# Antibody Fv Mutations at the Surface of a Phage Tail Protein

## The target surface and the starting binder

The surface covered by this binder joins three elements of a phage tail protein: a helix rich in positive charge, a loop carrying an exposed tyrosine, and strands that present threonines and two glutamates. The binder is an antibody Fv, with a heavy chain (H:) and a light chain (L:). Structures and outcomes alike are computed predictions, and no experiment has tested them.

Target sequence, possibly one domain of the full protein: MDIDQIIKTAVEPIVPVCVIDVYGGDATDFCVYTYTETPEDFGDDEPRAIRYTVRLHWCFPWKPGVTASPEVKAKKKQLKHALHAAGLTYPTVSSAGDDQWAELVFEAEYIDGDV

Starting binder, the first parent sequence: VH: QVQLVQSGAEVKKPGSSVKVSCKASGGDLTRYITGWVRQAPGQGLEWVGSVLALNGKTNYARKFQGRVTITADKSSNIAYMELTSLRFEDTAVYYCARDKSFASPEYENLGNLVLDVWGQGTTVTVSS VL: QSALTQPPSASGSPGQSVTISCTGTYNDIGNDNDVSWYQQHAGKVPKLMIFEDDFRHSGVPDRFSGSKSGNTASLTVSGLQAEDEADYYCSSEDDSLDEYVFGGGTKLTVL

Numbering is sequential along each chain. On the target, the helix contributes Lys73, Lys77, Lys80 and His81, the loop Thr89, Tyr90 and Pro91, and the strands Thr53, Thr92, Glu107, Ala108 and Glu109.

The light chain faces the helix with acidic residues: L:Asp32 pairs with target Lys73, L:Asp34 and L:Asp53 with Lys77, and L:Glu52 with Lys80. CDR-H3 covers the loop and strands. At its centre, H:Phe102 lies against target Thr89, Glu107, Ala108 and Glu109, while its backbone hydrogen-bonds to Tyr90 and Thr92.

## The centre of CDR-H3

With threonine in place of H:Ser101, leucine in place of H:Phe102 and leucine in place of H:Tyr107, the association of this binder with the target seems to deteriorate sharply. In the parent sequence, H:Ser101 and H:Tyr107 both rest against target Thr92, beside H:Phe102. The model no longer places the mutated residues reliably. Losing two aromatic rings may be part of the cause, but the three mutations cannot be separated.

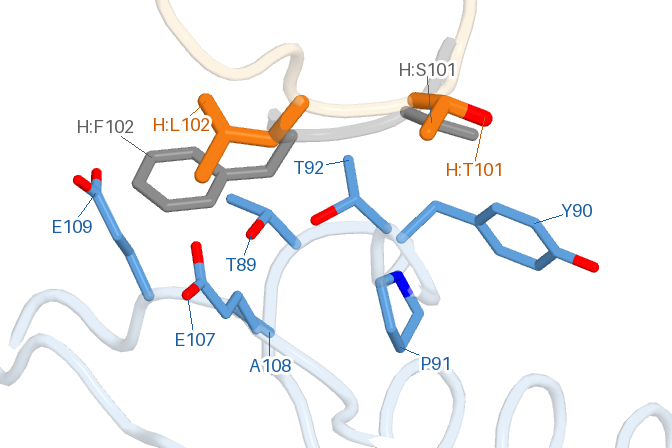
Threonine at H:101 and leucine at H:102 near target Thr89, Tyr90, Thr92, Glu107 and Glu109, with the old side chains gray, the new ones orange and the target blue. Dashes in these pictures mark polar contacts in a single prediction; the description keeps to bonds found in a majority of the models.

Our calculations indicate that asparagine in place of H:Lys100 strongly disfavors complex formation with the target. H:Lys100 lies against target Tyr90 in the parent sequence, and no dependable placement remains for its replacement. Asparagine lacks lysine's long hydrocarbon stem, so it probably covers the tyrosine less well.

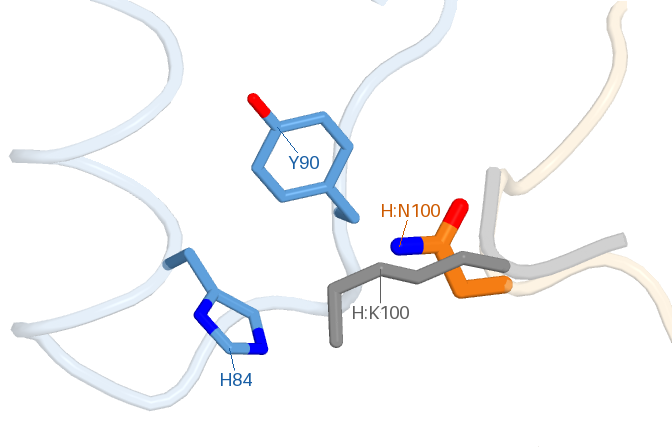
Asparagine at H:100, with target His84 and Tyr90.

Here methionine in place of H:Phe102, together with tyrosine in place of L:Phe51, is examined. Predicted binding to the target is greatly diminished by the pair. H:Phe102 spans the strand glutamates, and L:Phe51 sits against target Tyr90; neither new side chain is placed reliably. Methionine is not aromatic and tyrosine adds a polar hydroxyl, either of which may matter.

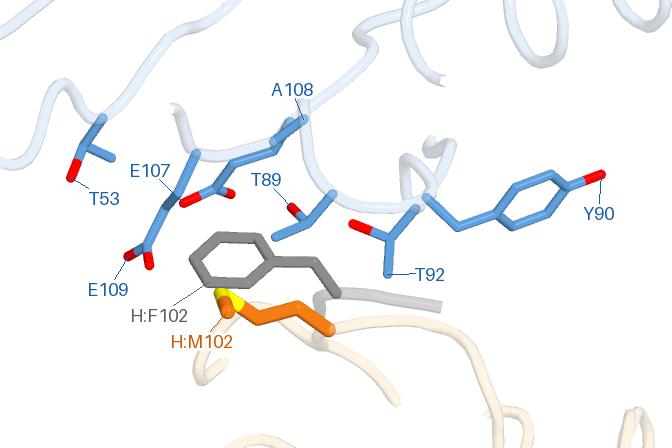
Methionine at H:102, with target Thr53, Thr89, Tyr90, Thr92, Glu107, Ala108 and Glu109.

Computed for leucine in place of H:Lys100, tryptophan in place of H:Phe102 and alanine in place of H:Gly111: tighter binding to the target. H:Leu100 keeps the contact with target Tyr90. H:Trp102 keeps the contacts and backbone hydrogen bonds of phenylalanine, and adds contact with Thr53 and a hydrogen bond to Glu109. H:Ser104 gains a hydrogen bond to Glu107, and the backbone of L:Glu52 gains one to Lys77, whereas H:Arg31 loses its salt bridge with Glu107. H:111 touches nothing on the target before or after. The larger aromatic surface of tryptophan is a likely contributor, though the mutations arrive together. This design becomes the parent sequence.

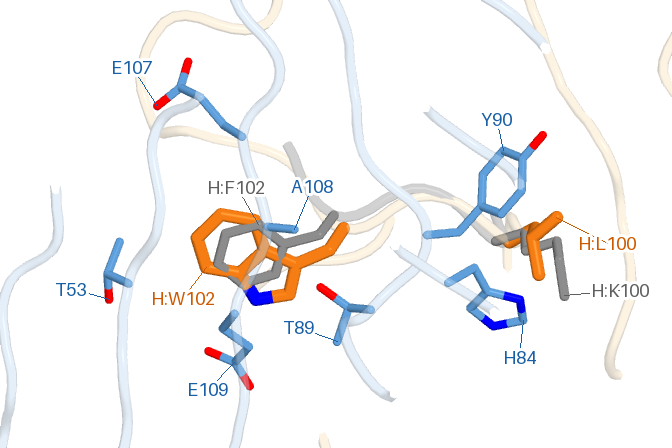
Leucine at H:100 and tryptophan at H:102, with target Thr53, Thr89, Tyr90, Glu107, Ala108 and Glu109.

## The light chain and H:102

With histidine in place of L:Tyr100, in CDR-L3, the association of this binder with the target seems to hold, as far as the model can tell. Neither side chain has a steady contact with the target, which fits the lack of change. The parent sequence stays as it is.

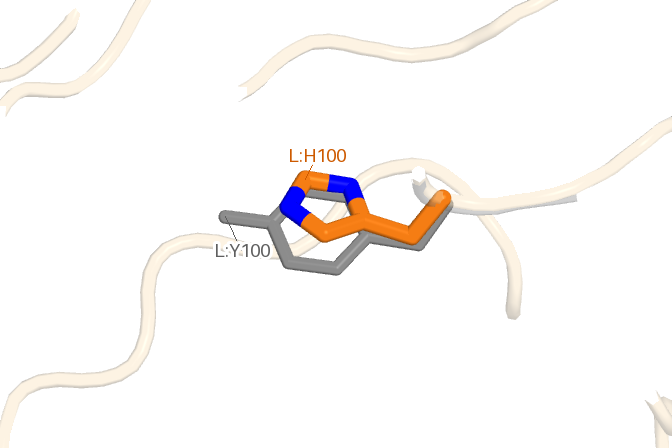
Histidine at L:100, where no target residue is close enough to be drawn.

Our calculations indicate that arginine in place of H:Trp102, with leucine in place of L:Phe55, strongly disfavors complex formation with the target. The parent tryptophan covers the strands, and L:Phe55 rests against target His81; both replacements lose a reliable placement. Arginine might be expected to suit the nearby glutamates, but its charge does not appear to make up for the two lost aromatic side chains.

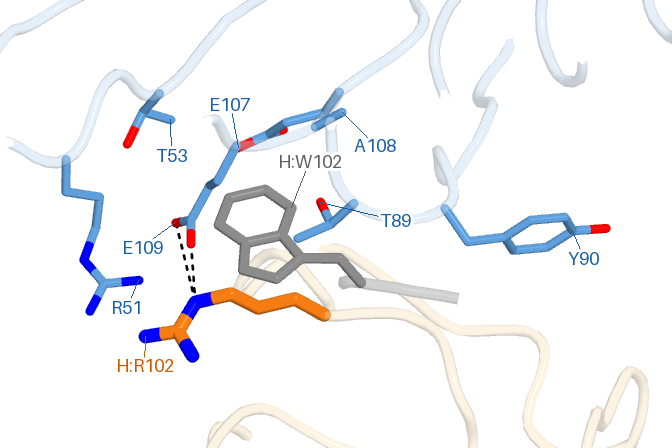
Arginine at H:102, with target Arg51, Thr53, Thr89, Tyr90, Glu107, Ala108 and Glu109.

Here tyrosine in place of L:Glu52 is examined. Predicted binding to the target is greatly diminished by it. L:Glu52 is the busiest light-chain residue: it forms a salt bridge with target Lys80, hydrogen-bonds to His81 and Tyr90, and lies against Tyr90, while its backbone reaches Lys77. Tyrosine has no dependable position there. It carries no negative charge to answer the lysines, which probably accounts for much of the loss.

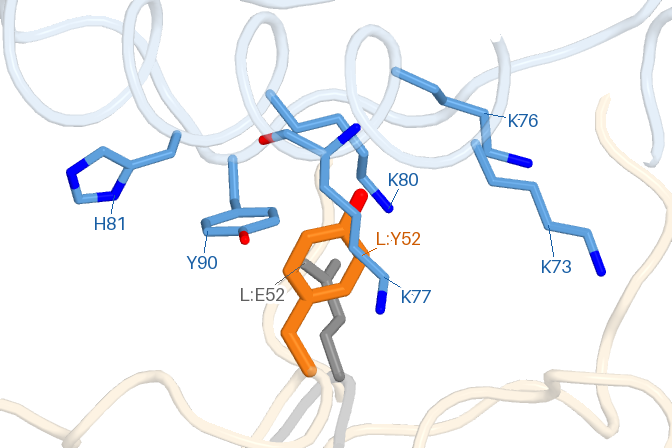
Tyrosine at L:52, with target Lys73, Lys76, Lys77, Lys80, His81 and Tyr90.

## CDR-H1 and the flanks of CDR-H3

Computed for asparagine in place of H:Arg31 and asparagine in place of L:Asp98: tighter binding to the target. Neither position has a steady contact with the target in the parent sequence or after mutation. The one recorded difference is a loss, as H:Ser104 no longer lies closely against Glu107. The contacts therefore do not explain the gain, and the two mutations cannot be told apart. Both are carried forward into the new parent sequence.

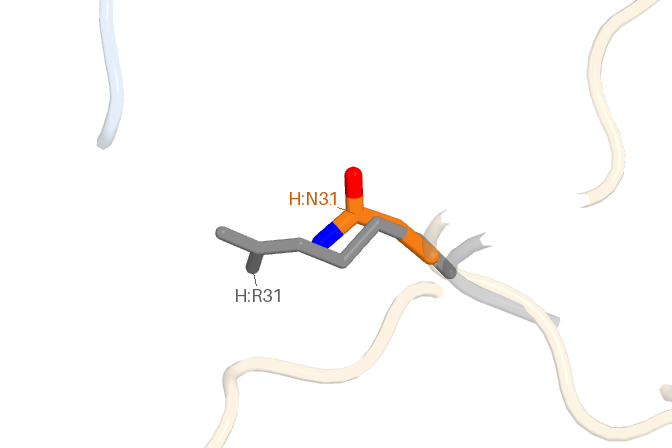
Asparagine at H:31, where no target residue is close enough to be drawn.

With serine in place of H:Asp28, tyrosine in place of H:Trp102 and tyrosine in place of H:Glu106, the association of this binder with the target seems to deteriorate sharply. H:Tyr102 still touches target Glu107, Ala108 and Glu109, but it gives up Thr53, Thr89, the hydrogen bond to Glu109 and part of the backbone bonding to Thr92. H:Glu106 loses its salt bridge with target Arg55, and H:28 has no contact either way. A smaller ring and a missing charge pair are both plausible causes.

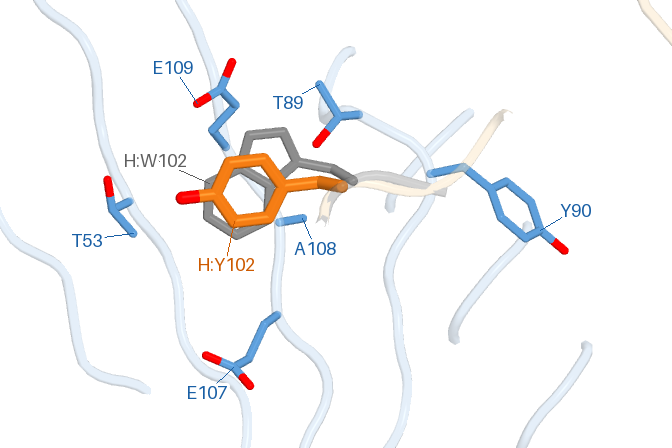
Tyrosine at H:102, with target Thr53, Thr89, Tyr90, Glu107, Ala108 and Glu109.

Our calculations indicate that tryptophan in place of H:Leu100, leucine in place of H:Tyr107 and serine in place of L:Asp34 together strongly disfavor complex formation with the target. In the parent sequence, H:Leu100 covers target Tyr90 and H:Tyr107 rests against Thr92, while L:Asp34 no longer holds a steady contact. None of the replacements is placed reliably. Tryptophan may be too bulky beside Tyr90, but the company it keeps leaves that open.

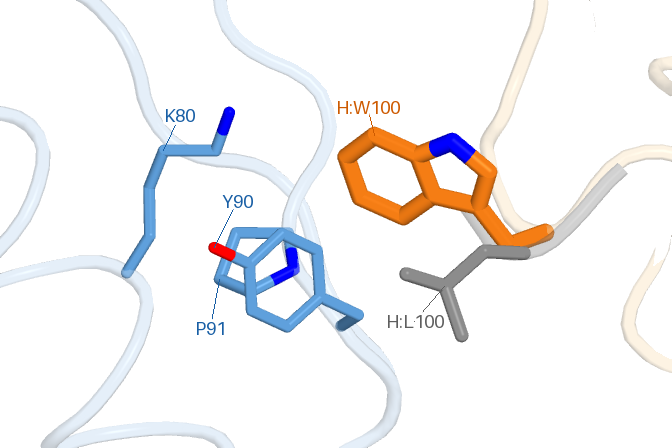
Tryptophan at H:100, with target Lys80, Tyr90 and Pro91.

## CDR-H2 and the rest of CDR-H3

Here valine in place of H:Leu54, in CDR-H2, is examined. Predicted binding to the target is enhanced by it. The residue has no steady contact with the target before or after, so the contacts offer no reason for the gain. As the only mutation in this design, it can be credited with the effect, and valine joins the parent sequence.

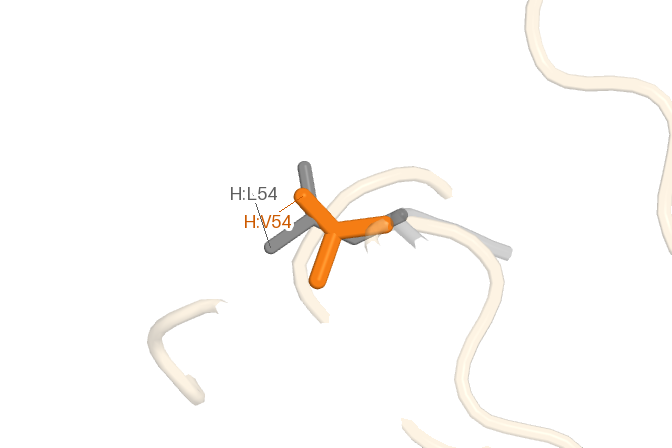
Valine at H:54, where no target residue is close enough to be drawn.

Computed for aspartate in place of H:Asn109: essentially unaltered binding to the target. This part of CDR-H3 makes no steady contact with either side chain, so the added negative charge probably has little to act on. The parent sequence is kept.

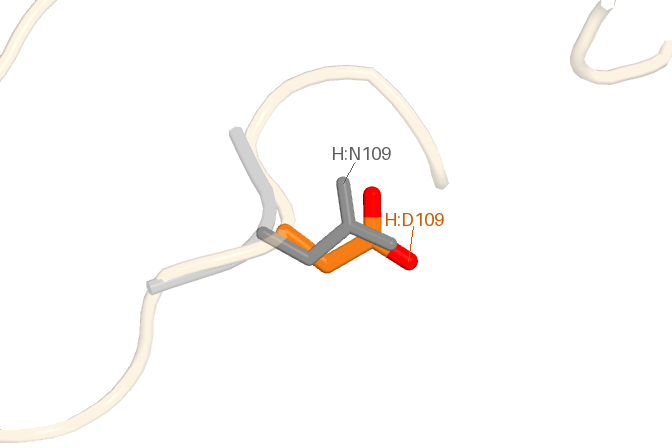
Aspartate at H:109, where no target residue is close enough to be drawn.

With asparagine in place of H:Ser101, proline in place of H:Ala103 and isoleucine in place of L:Glu52, the association of this binder with the target seems to deteriorate sharply. H:Ser101 and H:Ala103 have only light contact with the target, around Thr92, whereas L:Glu52 holds its full set of polar contacts. All three replacements lose a reliable placement. Isoleucine cannot replace glutamate's charge near the lysines, a likely part of the loss.

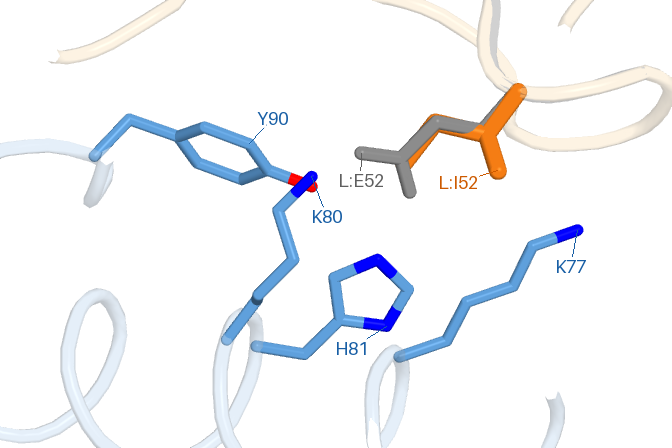
Isoleucine at L:52, laid onto the parent design's pose, with target Lys77, Lys80, His81 and Tyr90.

Our calculations indicate that serine in place of H:Asn55, with glutamate in place of H:Pro105, is roughly neutral toward complex formation with the target. Neither position has a steady contact before or after, which is consistent with the result. The parent sequence does not change.

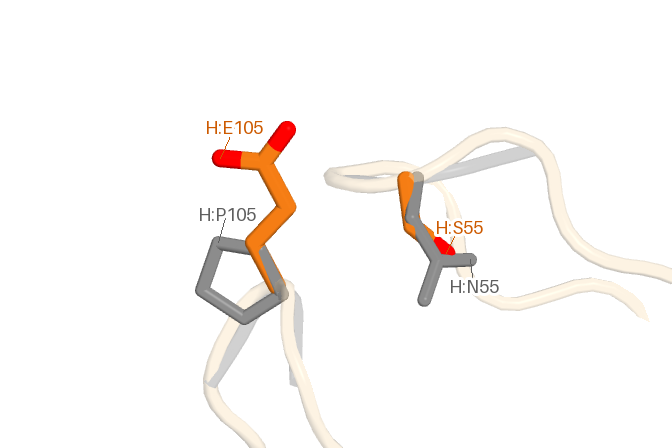
Serine at H:55 and glutamate at H:105, where no target residue is close enough to be drawn.

Here serine in place of H:Asn55 is examined alone. Predicted binding to the target is essentially unaffected by it. The position again lacks a steady contact, and swapping one small polar side chain for another seems to matter little. The parent sequence remains.

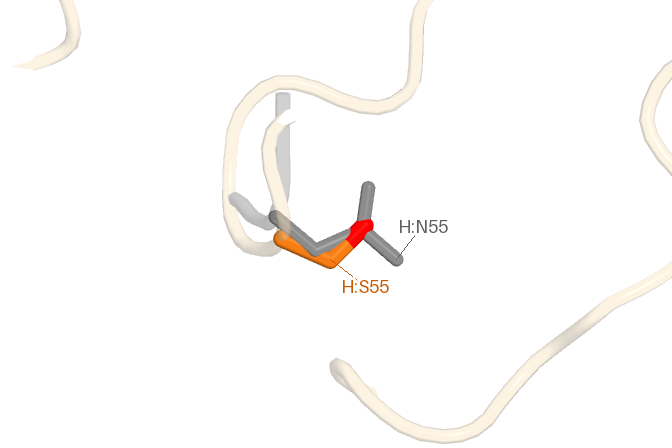
Serine at H:55, where no target residue is close enough to be drawn.

Computed for isoleucine in place of H:Ser101 and arginine in place of H:Ser104: much weaker binding to the target. Yet the contacts look richer. H:Ile101 lies against target Tyr90 and Thr92, and H:Arg104 exchanges serine's hydrogen bond to Glu107 for a salt bridge. On the light chain, the partner of Lys77 shifts from L:Asp53 to L:Asp54. These contacts do not explain the decline, and the parent sequence stands.

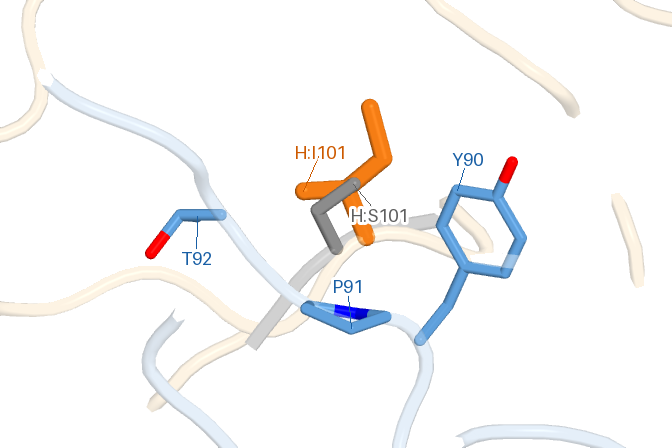
Isoleucine at H:101, with target Tyr90, Pro91 and Thr92.

The best design overall is therefore the parent sequence completed by valine at H:54. It is predicted to bind far better than the starting binder.

Final binder: VH: QVQLVQSGAEVKKPGSSVKVSCKASGGDLTNYITGWVRQAPGQGLEWVGSVLAVNGKTNYARKFQGRVTITADKSSNIAYMELTSLRFEDTAVYYCARDLSWASPEYENLANLVLDVWGQGTTVTVSS VL: QSALTQPPSASGSPGQSVTISCTGTYNDIGNDNDVSWYQQHAGKVPKLMIFEDDFRHSGVPDRFSGSKSGNTASLTVSGLQAEDEADYYCSSEDDSLNEYVFGGGTKLTVL

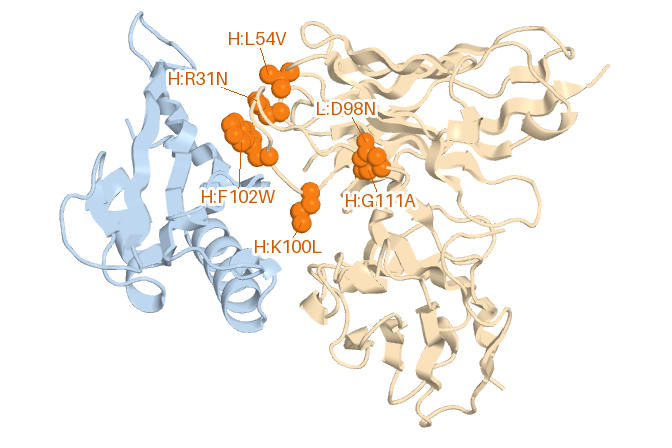
The whole final complex, with the target pale blue, the binder pale orange and the side chains that differ from the start shown as orange spheres.

## What this target wants from a binder

The predictions favor a broad aromatic side chain at H:102, against the threonines and glutamates of the strands. Tryptophan is the best seen; leucine, methionine, arginine and tyrosine all accompany large losses, though always alongside other mutations. At H:100, facing target Tyr90, leucine works in the best design. Asparagine alone is strongly disfavored, and tryptophan fails in company.

Toward the lysine-rich helix, the predictions favor acidic side chains. L:Glu52 is the clearest case: tyrosine alone costs a great deal, and isoleucine also appears in a poor design. L:Asp32 and L:Asp53 pair with Lys73 and Lys77 but are never mutated.

Several positions are best left alone, with less certainty because their mutations come in groups: serine at H:101 and H:104, tyrosine at H:107, and phenylalanine at L:51 and L:55. Extra contacts at H:101 and H:104 do not guarantee a better prediction.

Away from the contacts, valine at H:54 helps by itself, and asparagines at H:31 and L:98 help as a pair, for reasons the contacts do not show. H:55, H:109 and L:100 tolerate the changes tried, leaving them open to adjustment for other purposes.